# Editing a nanobody against a Helicobacter DNA transformation competency protein

The target was a DNA transformation competency protein from Helicobacter bizzozeronii, or possibly one domain of it.

Target sequence: MLLPLKETQHHFVDFANQDKHYAIIQRADESITSNQALVRSLVGTYILNRESINHIDDQIRYESVRLQSSQKVWEVFENLVASKHSIYTNAKMDRDIKVINIALLKDSSAQNIASVQIVAKLFYEGKPTYEKRYHITLSYAFNTPKLDYEPMPKNPTGFEVNAYSIVELSPLKNP

Starting nanobody, numbered sequentially along the chain: EVQLVESGGGLVQAGGSLRLSCVASGITFSGRAQAWYRQPPGNERDWVATINKDRIKYADSVKGRFTVSRDNAKNTLYLQMNSLEPEDTATYYCWDASRFIWGQGTLVTVSS

In silico complex, binder last:
């Protein structure tokens, strides 16, 4: 049965991410994302996958980001990681992400918007170098998932980020 | 399955030339960003050059000596290395940004 489903009376196994074979989901109707906890989890996971750098599972995490991004959003990330000064390809740099809050909004046009604050801690050769705060604004939608013959579908919820903006916040205590 | 396979490395005398190839399967290089990196023995991996659509950029240490090209029909990225110096000794890696994937590398040794 394709997701998102309009009925909760049919218990469907749905996958929350690509490395799990099951998920628990309540149905949503066409007018809302009725499970705000699920949406916050999808938004938070997307940001963690996109913004973290650890050189262990980066390819797997970025593949999830690609599958959950519109072409425009993905191409912006692709250009960022391919840039001359990219930290994403520096084997000595890691970046840990902590999601501070996620606010789910709808504007007057019924666009699904998330406003997210994160803290990013950068490490060089395993030692912390700086900690910065960012505000992320993104828009998202749920597309009809394409089921294929593989036993583990890669984007079963149809979650897609269609716009992504990240802005560094001013230091809290700037001497 | 997405895979990048480098070839063309070897031993060459200083002043010589080599051409490296990186053949992709499972992805298409055309219209995307690819790069060459190198890792000298005992050192960190260094950026060498990037091709993104029609823009090509080089590290200062290789400008004028190395040339990146891409044959989209063969889905192959090339690195032509001329006027090689012992400092160019490294394992050379192909990388694709669109799928964030590395090849296994090909060793280039430049002898005095």

All structures and outcomes here were computed, and none was measured in an experiment.

## Mutant 1: Asn52Gly + Ala97Val

The binder's Asn52, in CDR2, hydrogen-bonded to target Asn79. Ala97, in CDR3, only grazed target Trp74, Glu78, Val81 and Ala82.

Applied to the starting design, Asn52Gly + Ala97Val was predicted to disfavor binding strongly, and was dropped. The complex could not be modelled reliably, so there were no new contacts to inspect. Glycine cannot make that side-chain hydrogen bond, and a branched valine may have crowded the target helix, but either edit could have been responsible.

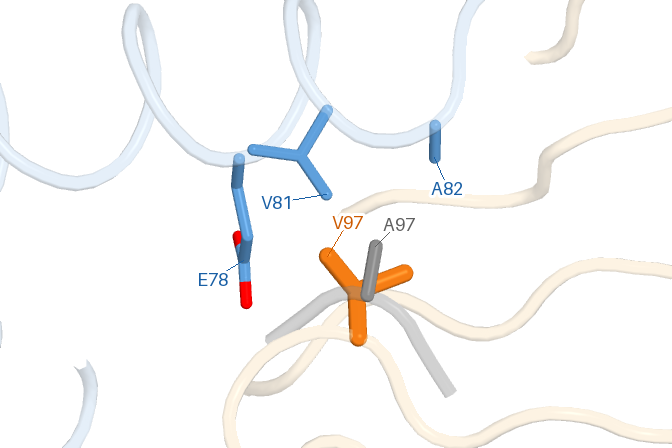
Ala97Val beside target Glu78, Val81 and Ala82, with the old side chain gray, the new one orange and target residues blue. The close-ups each come from a single predicted structure, whose polar contacts are dashed; the text goes by what most predictions agree on, which may be fewer bonds.

## Mutant 2: Arg55Lys + Ser98Asn

Arg55, in CDR2, had no lasting contact with the target. Ser98, in CDR3, made a backbone hydrogen bond to target Trp74 and rested against Glu78.

According to the model, Arg55Lys + Ser98Asn probably left the binder holding the target more tightly, and this became the best design so far. Lys55 also made no lasting contact, while Asn98 hydrogen-bonded to Trp74 and stayed against Glu78. Its amide may have suited that polar spot better than the short serine, although the edits were not tested separately.

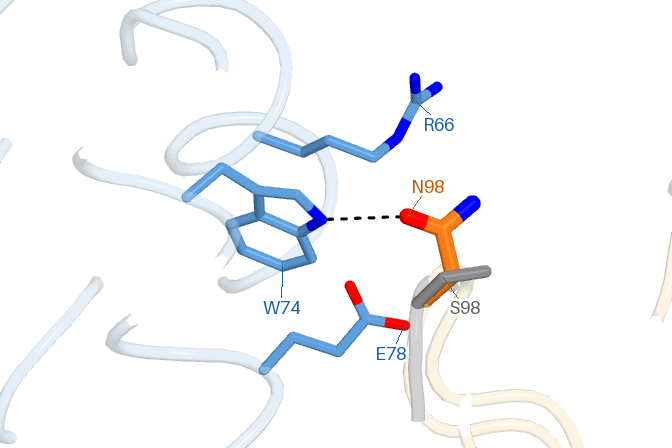
Ser98Asn with target Arg66, Trp74 and Glu78.

## Mutant 3: Arg32His

Arg32, in CDR1, formed a salt bridge with Glu78 on a target helix.

With Arg32His, binding was expected to increase relative to the best design so far, and the edit was carried forward. His32 both hydrogen-bonded to Glu78 and lay against it. Elsewhere in the binder, Ala33 regained a backbone hydrogen bond to Glu78 seen in the starting design, Ala97 settled against the same residue, and Lys53 formed a salt bridge with target Glu75. The compact ring probably let the surrounding loops sit closer, which outweighed losing arginine's charge pair.

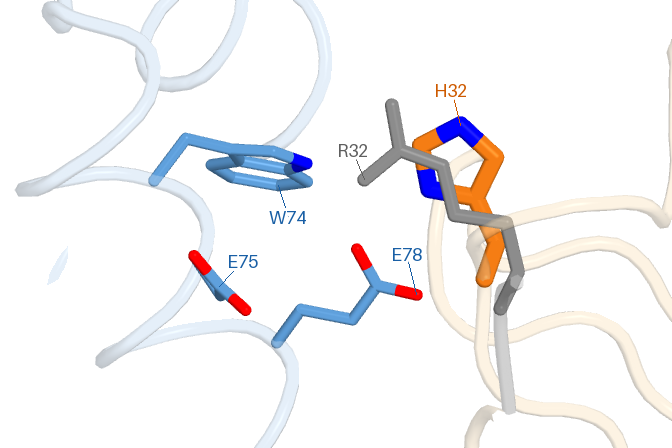
Arg32His with target Trp74, Glu75 and Glu78.

## Mutant 4: Lys57Gln + Trp95Phe

Lys57, in CDR2, had no persistent target contact. Trp95, in CDR3, covered target Val81 and Ala82 on the helix and Thr89 in the following loop.

Lys57Gln + Trp95Phe was predicted to favor binding, so the mutant became the best design so far. Gln57 made no persistent contact either. Phe95 kept Val81 and Thr89 but gave up Ala82, which the binder's Thr50 now touched, hydrogen-bonding to its backbone. Lys53 also leaned against target Glu75. The smaller ring may have allowed CDR2 to approach, though a contribution from Gln57 could not be excluded.

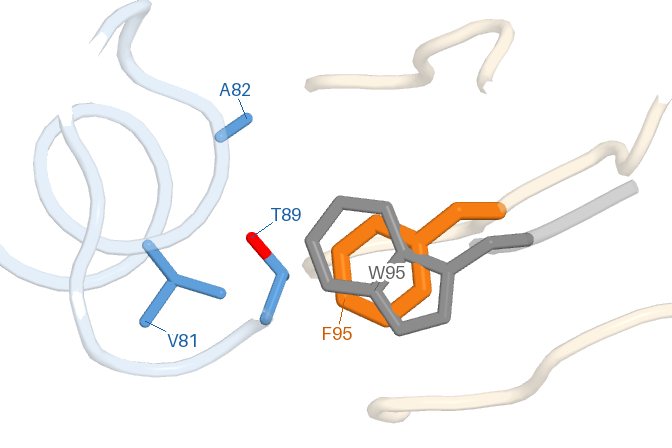
Trp95Phe with target Val81, Ala82 and Thr89.

## Mutant 5: Phe100Tyr

Phe100, in CDR3, nestled among target Asp58, Gln59, Tyr62, Val81 and Tyr88, where helices and a loop came together.

Phe100Tyr probably left the modelled binder holding the target about as tightly, and was not adopted. Tyr100 kept the packing with Asp58, Gln59, Tyr62 and Val81, but traded packing against Tyr88 for a hydrogen bond to its backbone. The shared ring seemed to do the work, with the new bond perhaps just repaying the cost of taking a hydroxyl out of water.

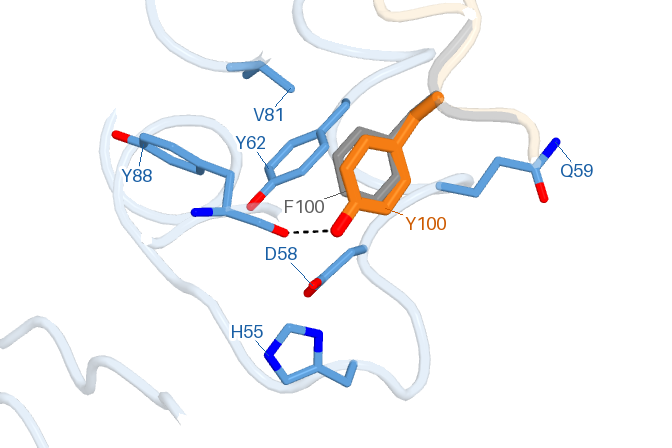
Phe100Tyr with target His55, Asp58, Gln59, Tyr62, Val81 and Tyr88.

## Mutant 6: Phe95Trp + Asn98Ser

These edits restored the starting residues at both positions. Phe95 lay against target Val81 and Thr89, while Asn98 hydrogen-bonded to Trp74 and touched Glu78.

With Phe95Trp + Asn98Ser, binding was expected to decrease, and the best design so far stood. Trp95 reclaimed Ala82 and Phe100 reached Thr89, but Thr50 lost its hold on Ala82 and Lys53 no longer leaned on Glu75. Ser98 had only a backbone hydrogen bond to Trp74. This supported the idea that tryptophan kept Thr50 away from the helix, though the serine may have shared the blame.

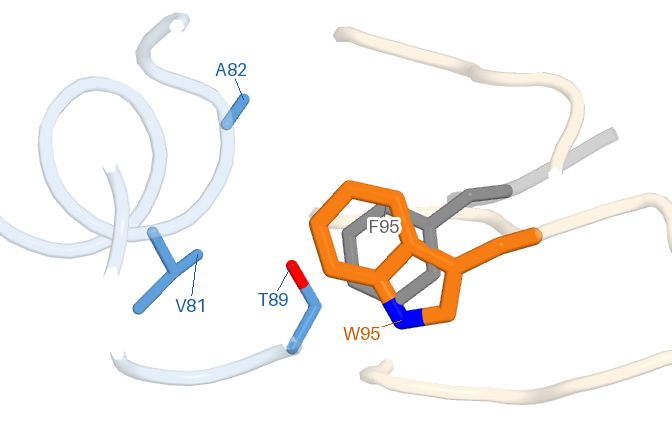
Phe95Trp with target Val81, Ala82 and Thr89.

## Mutant 7: Phe95Ile

Here the ring of Phe95, which covered target Val81 and Thr89, was exchanged for a branched aliphatic side chain.

Applied to the best design so far, Phe95Ile was predicted to disfavor binding, and was discarded. Ile95 only brushed those residues, and Lys53 lost its packing against target Glu75. Being hydrophobic was apparently not enough: isoleucine seemed to lack the reach and flat face needed to span this patch.

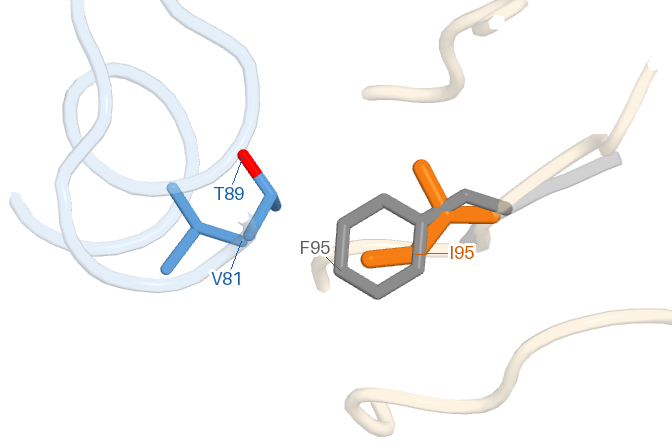
Phe95Ile with target Val81 and Thr89.

## Mutant 8: Ala33Gly + Arg99Glu

Ala33, in CDR1, touched target Glu78 and hydrogen-bonded to it through the backbone. Arg99, in CDR3, formed a salt bridge with target Glu63 while lying against the like-charged Arg66.

In the prediction, Ala33Gly + Arg99Glu probably left the binder holding the target far less tightly, so neither edit was kept. Gly33 retained the hydrogen bond but lost the packing. Glu99 formed a salt bridge with Arg66, and Asn98 gained a backbone hydrogen bond to it. Those gains apparently did not make up for losing the Glu63 bridge, arginine's packing and the alanine methyl, whose separate costs were unknown.

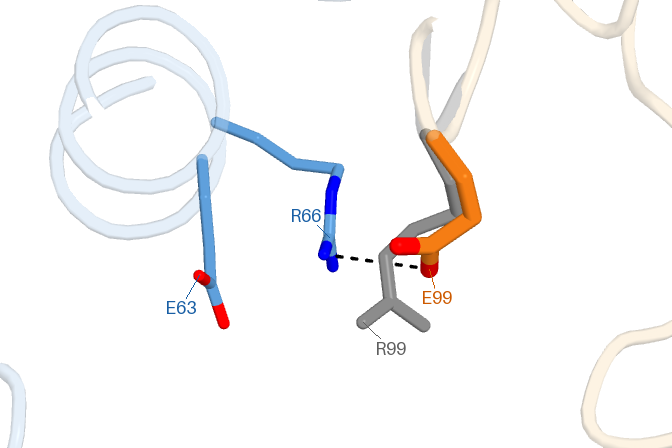
Arg99Glu with target Glu63 and Arg66.

## Mutant 9: Phe95Met + Phe100Ser

Phe95 covered target Val81 and Thr89, and Phe100 sat among Asp58, Gln59, Tyr62, Val81 and Tyr88.

With Phe95Met + Phe100Ser, binding was expected to fall far below that of the best design so far, and the mutant was set aside. Met95 touched only Ala82, and Ser100 only Gln59. Removing both rings probably left much of the nonpolar surface around Val81 uncovered.

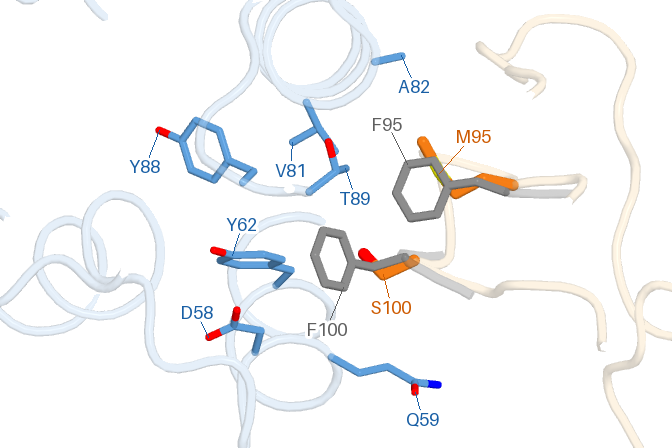
Phe95Met and Phe100Ser with target Asp58, Gln59, Tyr62, Val81, Ala82, Tyr88 and Thr89.

## Mutant 10: Thr50Phe + Asn98Lys

Thr50, in CDR2, touched target Ala82 and hydrogen-bonded to its backbone. Asn98 engaged target Trp74 and Glu78.

Thr50Phe + Asn98Lys was predicted to be roughly binding-neutral, and the best design so far stayed unchanged. Phe50 lay against Asn79 and Ala82, the binder's framework Trp47 took over the hydrogen bond to Ala82 and touched Ser83, and Phe95 reached Ala82. Lys98 instead lay against the like-charged target Arg66, and Lys53 lost its packing with Glu75. Gains around position 50 may have offset losses at 98, or both edits may have mattered little.

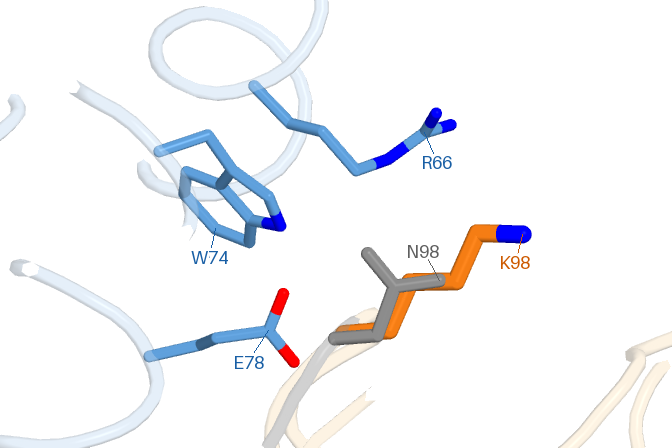
Asn98Lys with target Arg66, Trp74 and Glu78.

## Mutant 11: Lys53Asn + Asn98Gln

Lys53, in CDR2, lay against target Glu75 and formed a salt bridge with it. Asn98 hydrogen-bonded to Trp74 and rested on Glu78.

Lys53Asn + Asn98Gln probably left the modelled binder holding the target less tightly, and was not kept. Asn53 made no lasting contact, and Gln98 had only a backbone hydrogen bond to Trp74. A new salt bridge between binder Asp60 and target Lys84 did not compensate. Position 53 seemingly benefited from length and positive charge, though glutamine's fit at 98 could also have contributed.

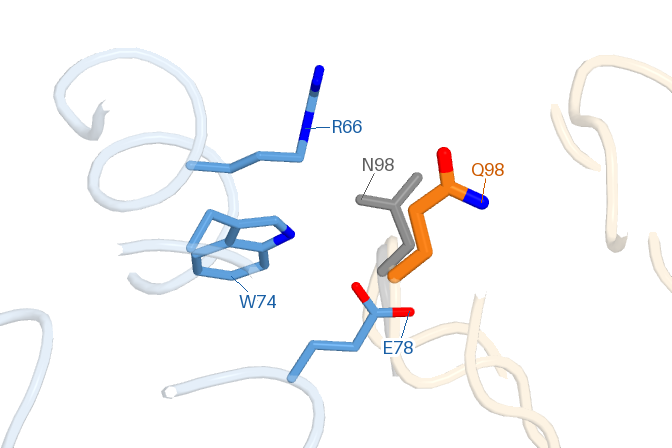
Asn98Gln with target Arg66, Trp74 and Glu78.

## Mutant 12: Ala97Ser + Arg99Ile

Ala97 sat against target Glu78 and Val81. Arg99 paired with Glu63 and ran alongside Arg66.

With Ala97Ser + Arg99Ile, binding was expected to decrease sharply, and both edits were dropped. Ser97 hydrogen-bonded to the Glu78 backbone and touched Glu78 and Ala82, while Ile99 merely skimmed Gln59. Asn98 gained a hydrogen bond to Glu78, but His32 lost its contacts there and Lys53 its packing against Glu75. The missing Glu63 salt bridge was a plausible cause, as in mutant 8, although serine may also have disturbed the arrangement around Glu78.

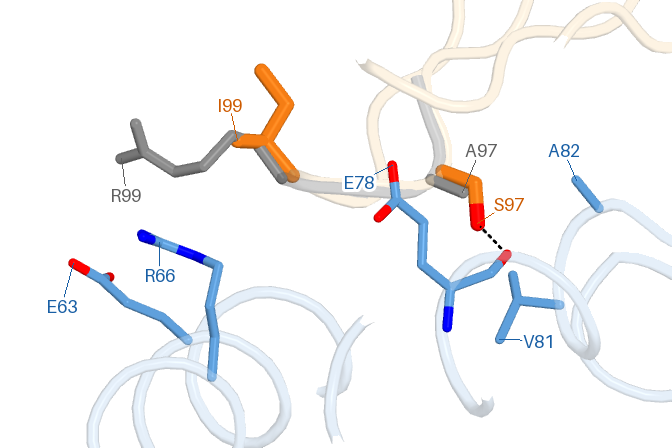
Ala97Ser and Arg99Ile with target Glu63, Arg66, Glu78, Val81 and Ala82.

## Mutant 13: His32Ile + Phe100Asp

His32 hydrogen-bonded to target Glu78 and lay against it. Phe100 occupied the site lined by Asp58, Gln59, Tyr62, Val81 and Tyr88.

Applied to the best design so far, His32Ile + Phe100Asp was predicted to disfavor binding heavily, and was rejected. No dependable arrangement of the complex emerged. From chemistry alone, isoleucine could not replace histidine's hydrogen bond, and aspartate would have put a negative charge into a partly nonpolar site beside Asp58.

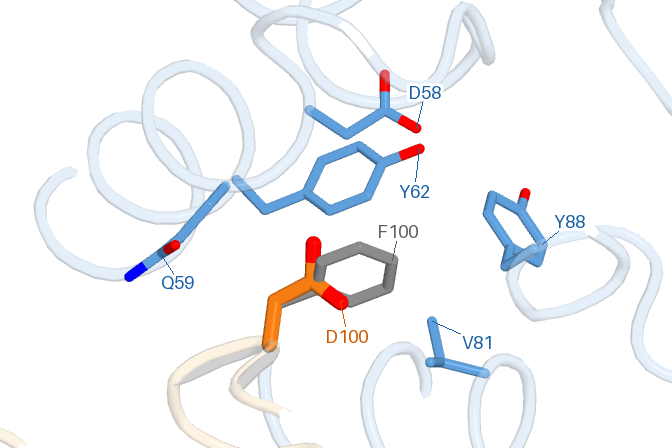
Phe100Asp laid onto the earlier design's pose, with target Asp58, Gln59, Tyr62, Val81 and Tyr88.

## Mutant 14: His32Val + Phe95Ser

His32 held target Glu78, and Phe95 covered Val81 and Thr89.

By the calculation, His32Val + Phe95Ser probably left the binder holding the target much less tightly, and it was not carried forward. The binder could not be placed with any certainty. Valine offered Glu78 no polar partner and serine offered little nonpolar surface, so neighboring parts of the interface may have weakened together.

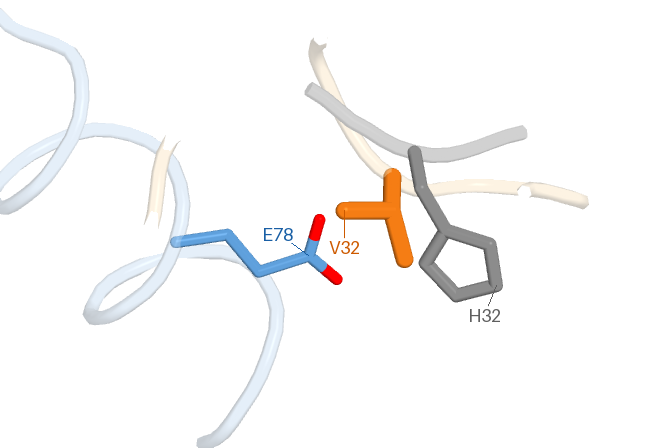
His32Val laid onto the earlier design's pose, with target Glu78.

## Mutant 15: Ala33Gly + Phe100Glu

Ala33 met target Glu78 through both packing and a backbone hydrogen bond. Phe100 lay among Asp58, Gln59, Tyr62, Val81 and Tyr88.

With Ala33Gly + Phe100Glu, binding was expected to drop steeply, leaving the best design so far in place. The modelled complex was again too uncertain to read. A carboxylate near Asp58 was a likely liability, as in mutant 13, but Gly33 had also appeared in the much weaker prediction for mutant 8.

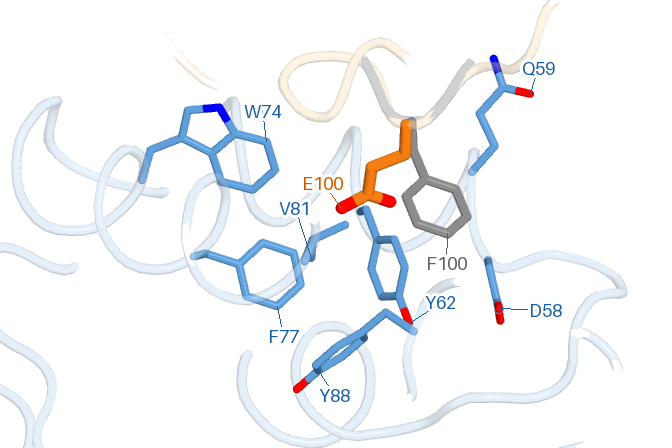
Phe100Glu laid onto the earlier design's pose, with target Asp58, Gln59, Tyr62, Trp74, Phe77, Val81 and Tyr88.

## Mutant 16: Ala97Gly + Phe100Gly

Ala97 touched target Glu78 and Val81, while Phe100 spanned the site from Asp58 to Tyr88.

Ala97Gly + Phe100Gly was predicted to disfavor binding, and was not retained. Gly97 and Gly100 made backbone hydrogen bonds to target Tyr62 and Gln59, respectively. Ala33 reached Asn79, Phe95 reached Ala82, and Asn98 traded its packing on Glu78 for a backbone hydrogen bond. The loss was milder than in the mutants carrying serine or an acid at 100. A more flexible CDR3 may have recovered some contact, though the accompanying edits differed too.

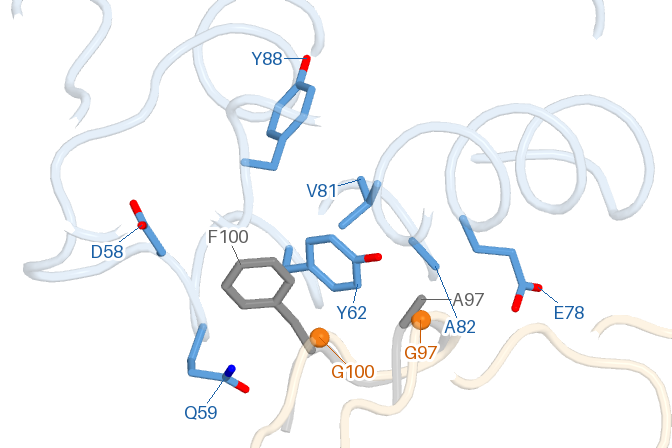
Ala97Gly and Phe100Gly with target Asp58, Gln59, Tyr62, Glu78, Val81, Ala82 and Tyr88.

## The final design

The overall best was mutant 4, carrying Arg32His + Arg55Lys + Lys57Gln + Trp95Phe + Ser98Asn. It was predicted to bind far better than the starting design, and its interface was modelled with confidence.

Final sequence: EVQLVESGGGLVQAGGSLRLSCVASGITFSGHAQAWYRQPPGNERDWVATINKDKIQYADSVKGRFTVSRDNAKNTLYLQMNSLEPEDTATYYCFDANRFIWGQGTLVTVSS

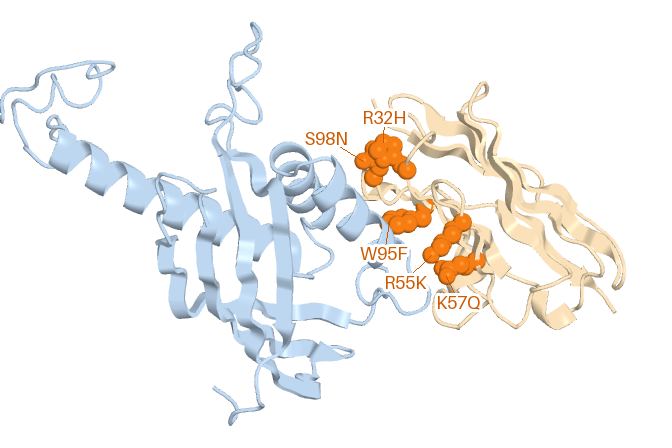
The whole final complex, with the target pale blue, the binder pale orange and side chains that differ from the start as orange spheres.

## What this target wants from a binder

The predictions favored aromatic rings on either side of target Val81. At binder position 100, phenylalanine and tyrosine served about equally. At 95, phenylalanine beat isoleucine and appeared preferable to tryptophan, possibly because it left Thr50 room to reach Ala82.

Around target Glu78, they favored compact residues: histidine over arginine at 32, alanine at 33 and 97, and probably asparagine at 98, which also engaged Trp74. They also favored keeping Lys53 opposite Glu75, Arg99 opposite Glu63 and Asn52 opposite Asn79. Apart from the histidine, these preferences came from paired edits and were less certain.

The framework contributed too, with Tyr37 and Trp102 on target Thr89, Trp47 on Lys84 and Glu44 paired with Lys92, but those positions were never varied.

The predictions argued against small or acidic residues at 100, loss of the ring at 95, aliphatic residues at 32 and loss of the positive charge at 99. New hydrogen bonds or salt bridges elsewhere did not rescue mutants that gave up these features.